User: The target is the FAD assembly factor SdhE from Alphaproteobacteria: MPESRDQRIRRLIYRSAYTGTRETDKLLGAFAREFLPVMDDAELTAYEDMLDYGDPDIWGWTSGQVELPDDINNSALDRLIAWVRSNPAL
The starting binder is this nanobody: QVQLVESGGGLVQAGGSLRLSCAASGFTSSIYIMGWYRQAPGKEREFVAAIYSITGNIYYADSVKGRFTISRDNAKNTVYLQMNSLKPEDTAVYYCAVIAFSEYSETDLDFYWGQGTQVTVSS

The two are predicted to dock like this:
């Protein structure tokens, strides 16, 4: 059986919350719980692709310590960066 | 036994309004999200609107922002979708969805779907 949307969302939330450092896991876990349930299939795919970049790169980009390369074009990453900048207490 | 009871669908002319409701019962664990999804013939089921129980945050698909309003009666575990300025493109089966936490783990979510209610918008 193909993975259902529900199964996919659960898997991606788990992967977000348990994939790396304590700080990155808290950030990604919070984002995933808030937004994955309301994403369409294309957005979920972009999010899954984003996770493949790896925690150090995601943290560098979201913290502003590393400039986002011009050849990285991922809508979920853009949304995550915008969300982090809107919520500095994270 | 978990039940989602949907009502309010029907046929309406473009520019008109409908209000959907969905009453949730039989849940033994905390409800996390209540929302609406829709599926037009030959298309994938798409997100419409959701309300989060803990934060109260509300999200809409871009295609319905400004026209649809989701609300919730927490005492009745009932979610509503007020659909205004309806367009033929809104024609679909609308599904009530409830996402609840698992009994055993706050990271596990269980997904529940209503049987759907047809909304048809004629031009």
Where do they meet?

Advisor: The site is mostly helical, including the target's D6, I9, R10, R33, E34 and F35, with Y18, P37 and V38 in loops. Numbering runs sequentially along each chain, without an antibody scheme. All structures and binding effects here are computed predictions, not measurements.

User: What does A50E do in the binder's CDR2?

Advisor: The mutant is predicted to bind worse. A50 only grazes the target's V38, and with glutamate no reliable pose emerges. A larger, charged group probably fits poorly beside that nonpolar residue.

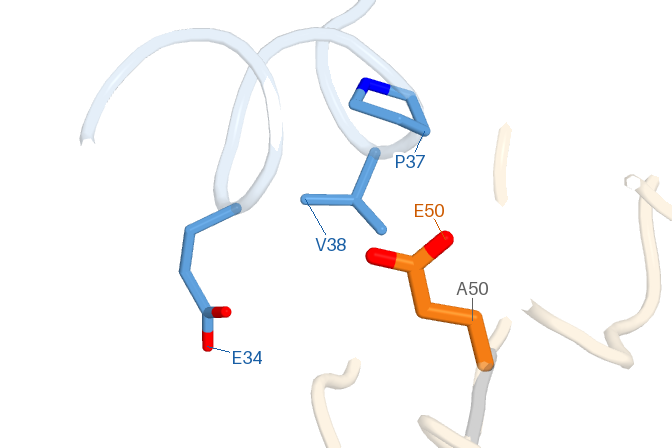
A50E overlaid on the earlier pose near the target's E34, P37 and V38, with the old side chain gray, the new one orange and target residues blue. Here and below, any dashes link polar atoms that lie close in one sampled model; the text goes by what most predictions agree on, which may be fewer bonds.

User: And Y52D, in the same loop?

Advisor: Predicted affinity is about unchanged. Y52 lies against the target's E34 and V38 and hydrogen-bonds to the E34 backbone. The mutant docks differently, with aspartate forming a salt bridge to the target's R11, so the tie does not show that aspartate suits the original spot.

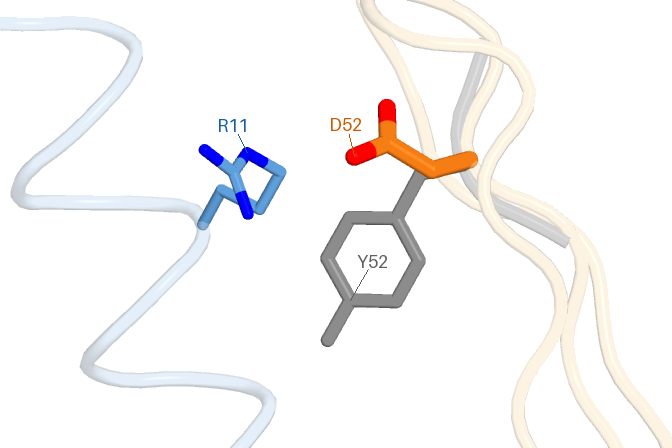
Y52D near the target's R11, with the old binder overlaid on the new pose.

User: What about T107I in CDR3?

Advisor: It is predicted to bind about as well. Threonine rests on the target's Y18, and isoleucine reaches Y14 too, without evident benefit. The starting sequence remains the best design so far.

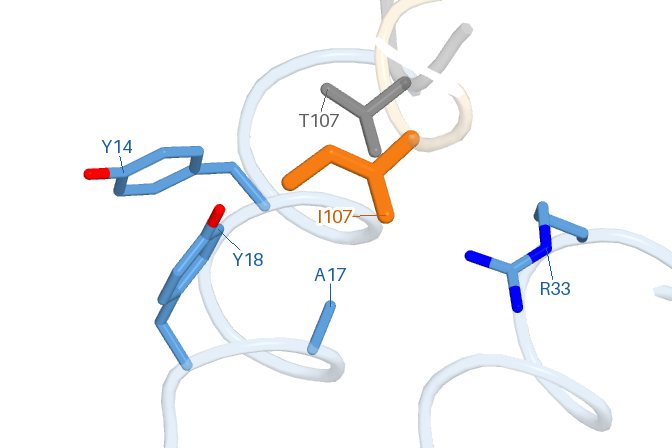
T107I beside the target's Y14, A17, Y18 and R33.

User: How does F111Y fare in CDR3?

Advisor: This replacement is expected to reduce affinity. F111 nestles against the target's D6, I9 and R10, while the mutant has no dependable pose. The spot may lack room or a partner for the added hydroxyl.

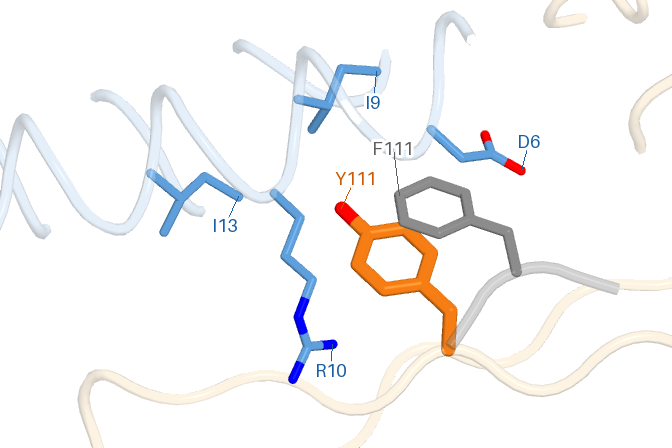
F111Y beside the target's D6, I9, R10 and I13.

User: And I33V in CDR1?

Advisor: Little change in affinity is predicted. Isoleucine touches the target's P37, and the shorter valine makes no consistent contact. The replacement is not kept.

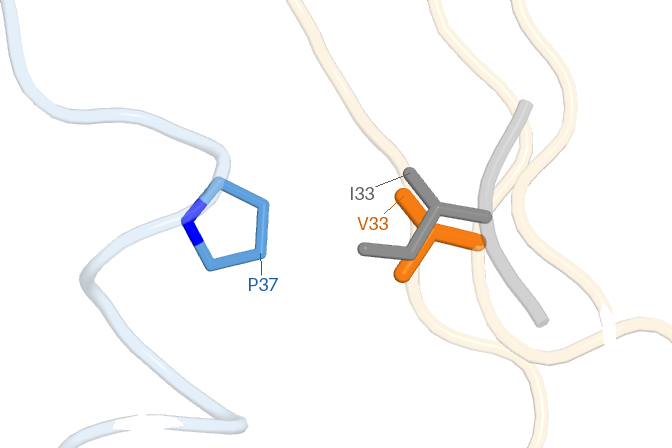
I33V near the target's P37.

User: What happens with F111D?

Advisor: Weaker binding is predicted, and the placement becomes uncertain. Aspartate gives up the ring's contact with the target's I9 and would bring negative charge near its D6. Together with F111Y, this suggests a preference for a fully nonpolar side chain.

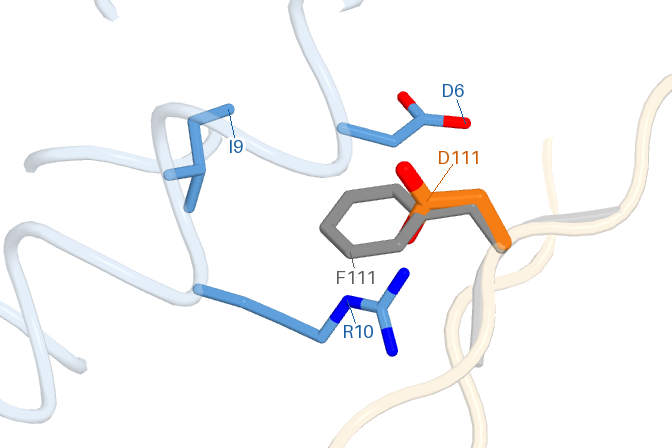
F111D overlaid on the earlier pose by the target's D6, I9 and R10.

User: And Y52N?

Advisor: The mutant is predicted to bind more weakly. It settles into no reliable pose, perhaps because asparagine cannot replace the ring's broad contact with the target's E34 and V38.

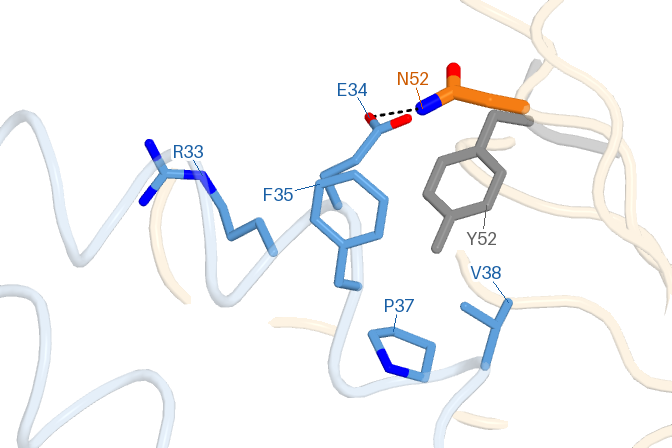
Y52N near the target's R33, E34, F35, P37 and V38.

User: What does N57G do in CDR2?

Advisor: Affinity is expected to fall. N57 hydrogen-bonds to the target's E34. Glycine has no side chain for that and may loosen the loop, either of which could explain the mutant's uncertain docking.

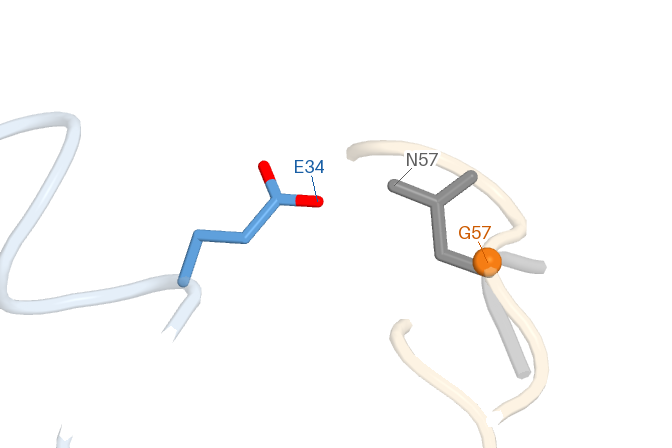
N57G near the target's E34.

User: How about I33Y?

Advisor: It is predicted to bind worse. No convincing arrangement is found, possibly because tyrosine is too bulky for the space isoleucine occupies against the target's P37.

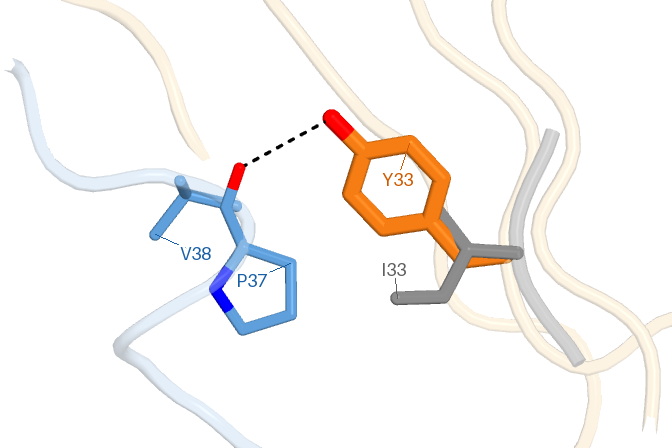
I33Y near the target's P37 and V38.

User: And Y32L, also in CDR1?

Advisor: This is expected to reduce affinity. Y32 leans on the target's R33 and hydrogen-bonds to its backbone. Leucine has neither ring nor hydroxyl, which may be why the mutant lacks a dependable pose.

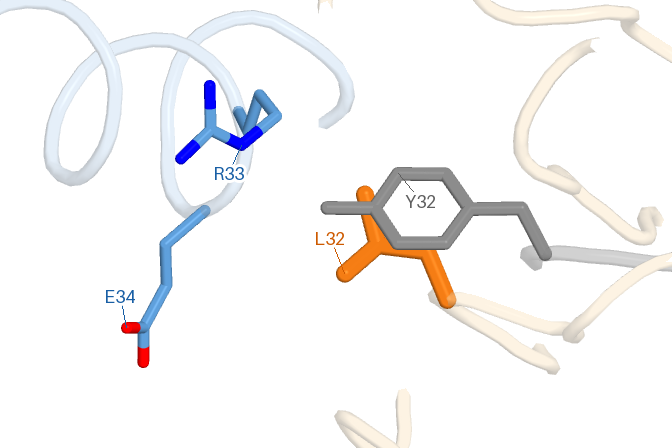
Y32L near the target's R33 and E34.

User: What about I31D in CDR1?

Advisor: The mutant is predicted to bind far more tightly, and becomes the best design so far. Neither side chain touches the target consistently here, but contacts shift elsewhere. The binder's I33 now meets the target's E34, T55 hydrogen-bonds to E34, and F101 lies against the target's R33. The binder's Y32 and Y52 lose their hydrogen bonds to the target backbone, and Y52 leaves V38. Aspartate may help the loop settle or attract the target's R33 from a distance, though the contacts leave the cause open.

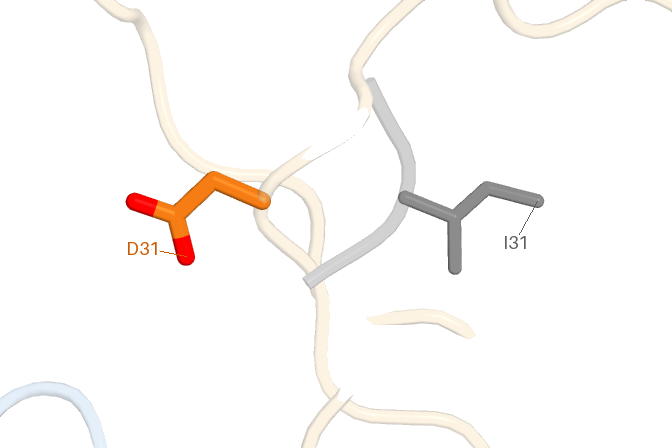
I31D, with the old binder overlaid on the new pose and no target residue close enough to draw.

User: With D31 in place, what does N57R do?

Advisor: Worse binding is predicted. Arginine forms a salt bridge with the target's E34 and a hydrogen bond to its N87, and the binder's L109 gains contact with I13. However, the binder's T55 loses its hydrogen bond to E34, so the long side chain may disturb the compact arrangement there.

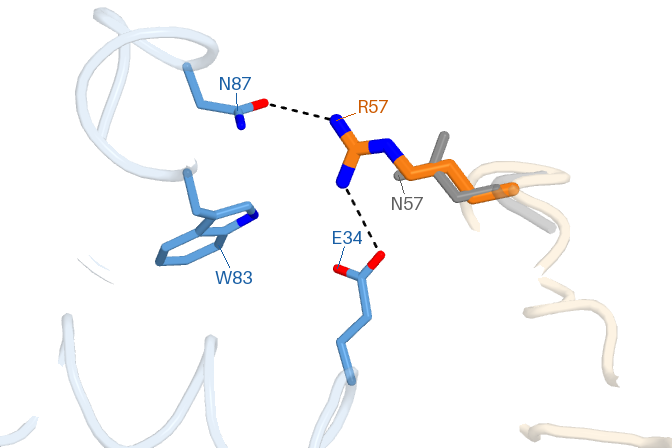
N57R with the target's E34, W83 and N87.

User: And E106P in CDR3?

Advisor: Predicted affinity stays about level, so it is not kept. Glutamate and proline both just brush the target's I13 and R33, suggesting that this side chain contributes little.

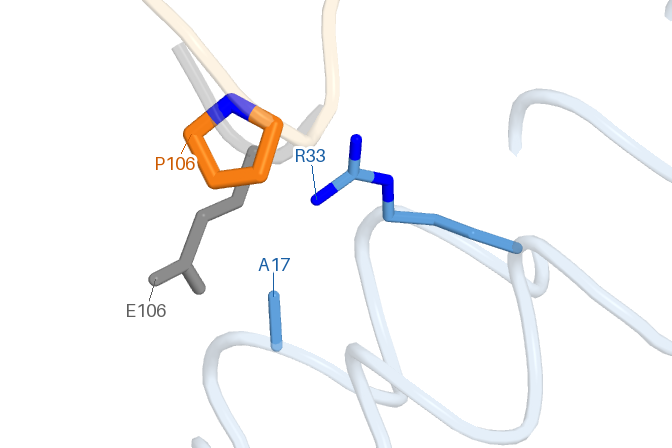
E106P near the target's A17 and R33.

User: How does I33Y fare alongside D31?

Advisor: It is again predicted to bind more weakly. Tyrosine keeps isoleucine's contacts with the target's E34 and P37, reaches V38 and hydrogen-bonds to the E34 backbone. Yet the hydrogen bond from the binder's T55 to E34 disappears, hinting that the ring disturbs its neighbours.

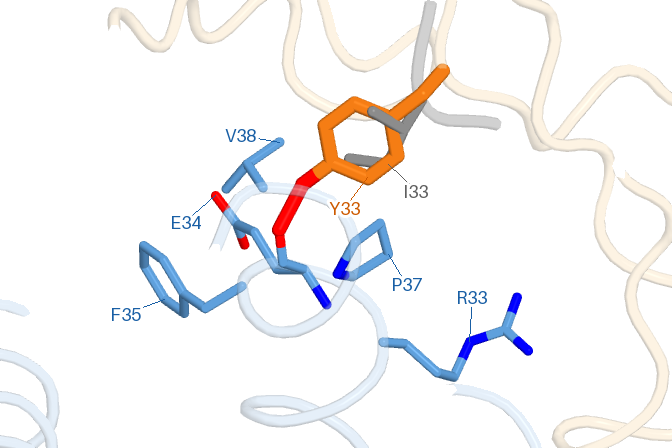
I33Y with the target's R33, E34, F35, P37 and V38.

User: And I33V alongside D31?

Advisor: Here it is expected to enhance affinity, making the double mutant the best design so far. Valine touches the target's P37 but no longer its E34, and the binder's framework E44 is no longer close to the target's like-charged D41. A slightly smaller side chain may let the binder seat better. The same replacement was neutral earlier, so its predicted benefit depends on context.

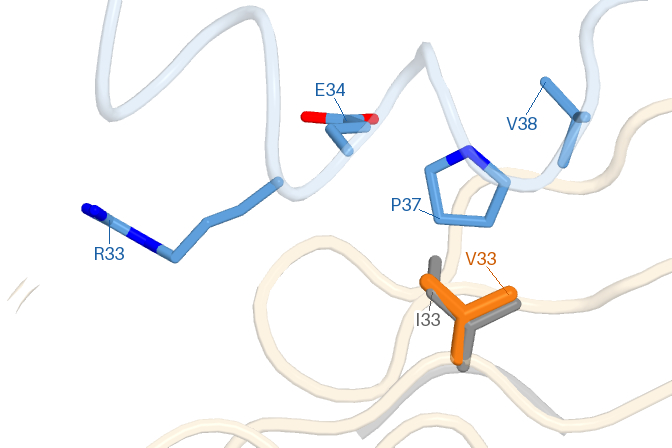
I33V with the target's R33, E34, P37 and V38.

User: From there, what does V33W do?

Advisor: The mutant is predicted to bind far worse. Tryptophan spreads over the target's E34, P37 and V38 and hydrogen-bonds to the backbone of its R33 and E34. But the binder's E44 approaches D41 again, and its W113 stops resting against the target's D6. The bulk probably shifts the whole binder.

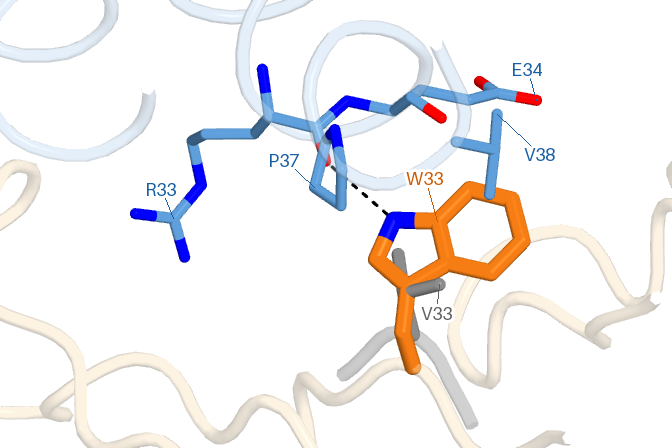
V33W with the target's R33, E34, P37 and V38.

User: And Y52E?

Advisor: A large drop in affinity is expected, with no trustworthy pose. Y52 lies against the target's E34, so glutamate would remove the ring and likely set two negative charges side by side.

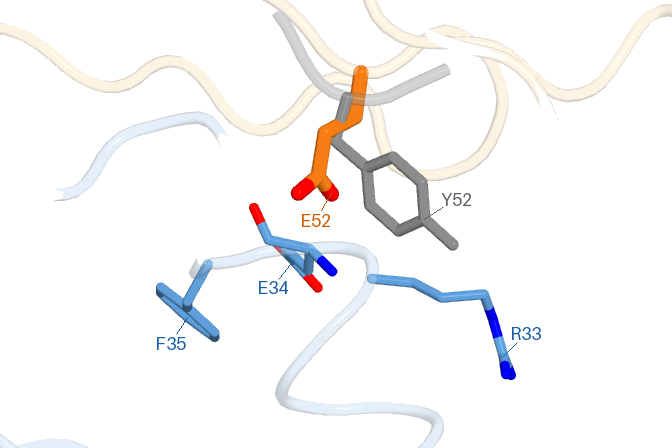
Y52E overlaid on the earlier pose near the target's R33, E34 and F35.

User: What about V33G?

Advisor: It is predicted to bind much more weakly. Glycine loses valine's hold on the target's P37, although the binder's I99 now touches it. The binder's T55 lets go of E34, F111 leaves R10, and E44 nears D41 again. Some side chain seems necessary to keep the interface aligned.

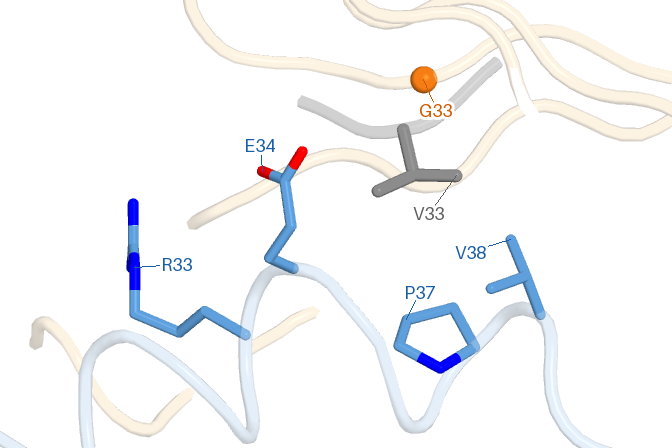
V33G near the target's R33, E34, P37 and V38.

User: Which design is best overall?

Advisor: The one carrying I31D and I33V: QVQLVESGGGLVQAGGSLRLSCAASGFTSSDYVMGWYRQAPGKEREFVAAIYSITGNIYYADSVKGRFTISRDNAKNTVYLQMNSLKPEDTAVYYCAVIAFSEYSETDLDFYWGQGTQVTVSS
It is predicted to bind far better than the start, with moderate confidence in the interface. In this model, the binder's D31 does form a salt bridge with the target's R33.

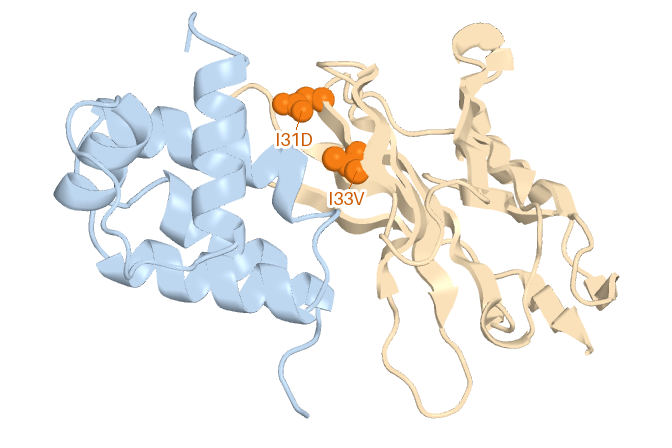
The final complex, with the target pale blue, the binder pale orange and the changed side chains as orange spheres.

User: What does this target want from a binder?

Advisor: The predictions favor aspartate at binder position 31, near the target's R33, and a small branched side chain at 33, against P37. Around the target's E34, they favor the ring of Y52 and neutral hydrogen-bond partners, supplied by T55, N57 and Y59. They also favor phenylalanine at 111, against the target's D6, I9 and R10, and keeping A50 and Y32. The binder's Y37, F47, F101, L109 and W113 make further contacts but were not varied, while 106 and 107 each tolerate the replacement tried.

The predictions disfavor bulky aromatics or glycine at 33, glutamate at 50 or 52, asparagine at 52, arginine or glycine at 57, and polar groups at 111. Extra contacts at one position can cost others, so the whole interface needs checking after each replacement.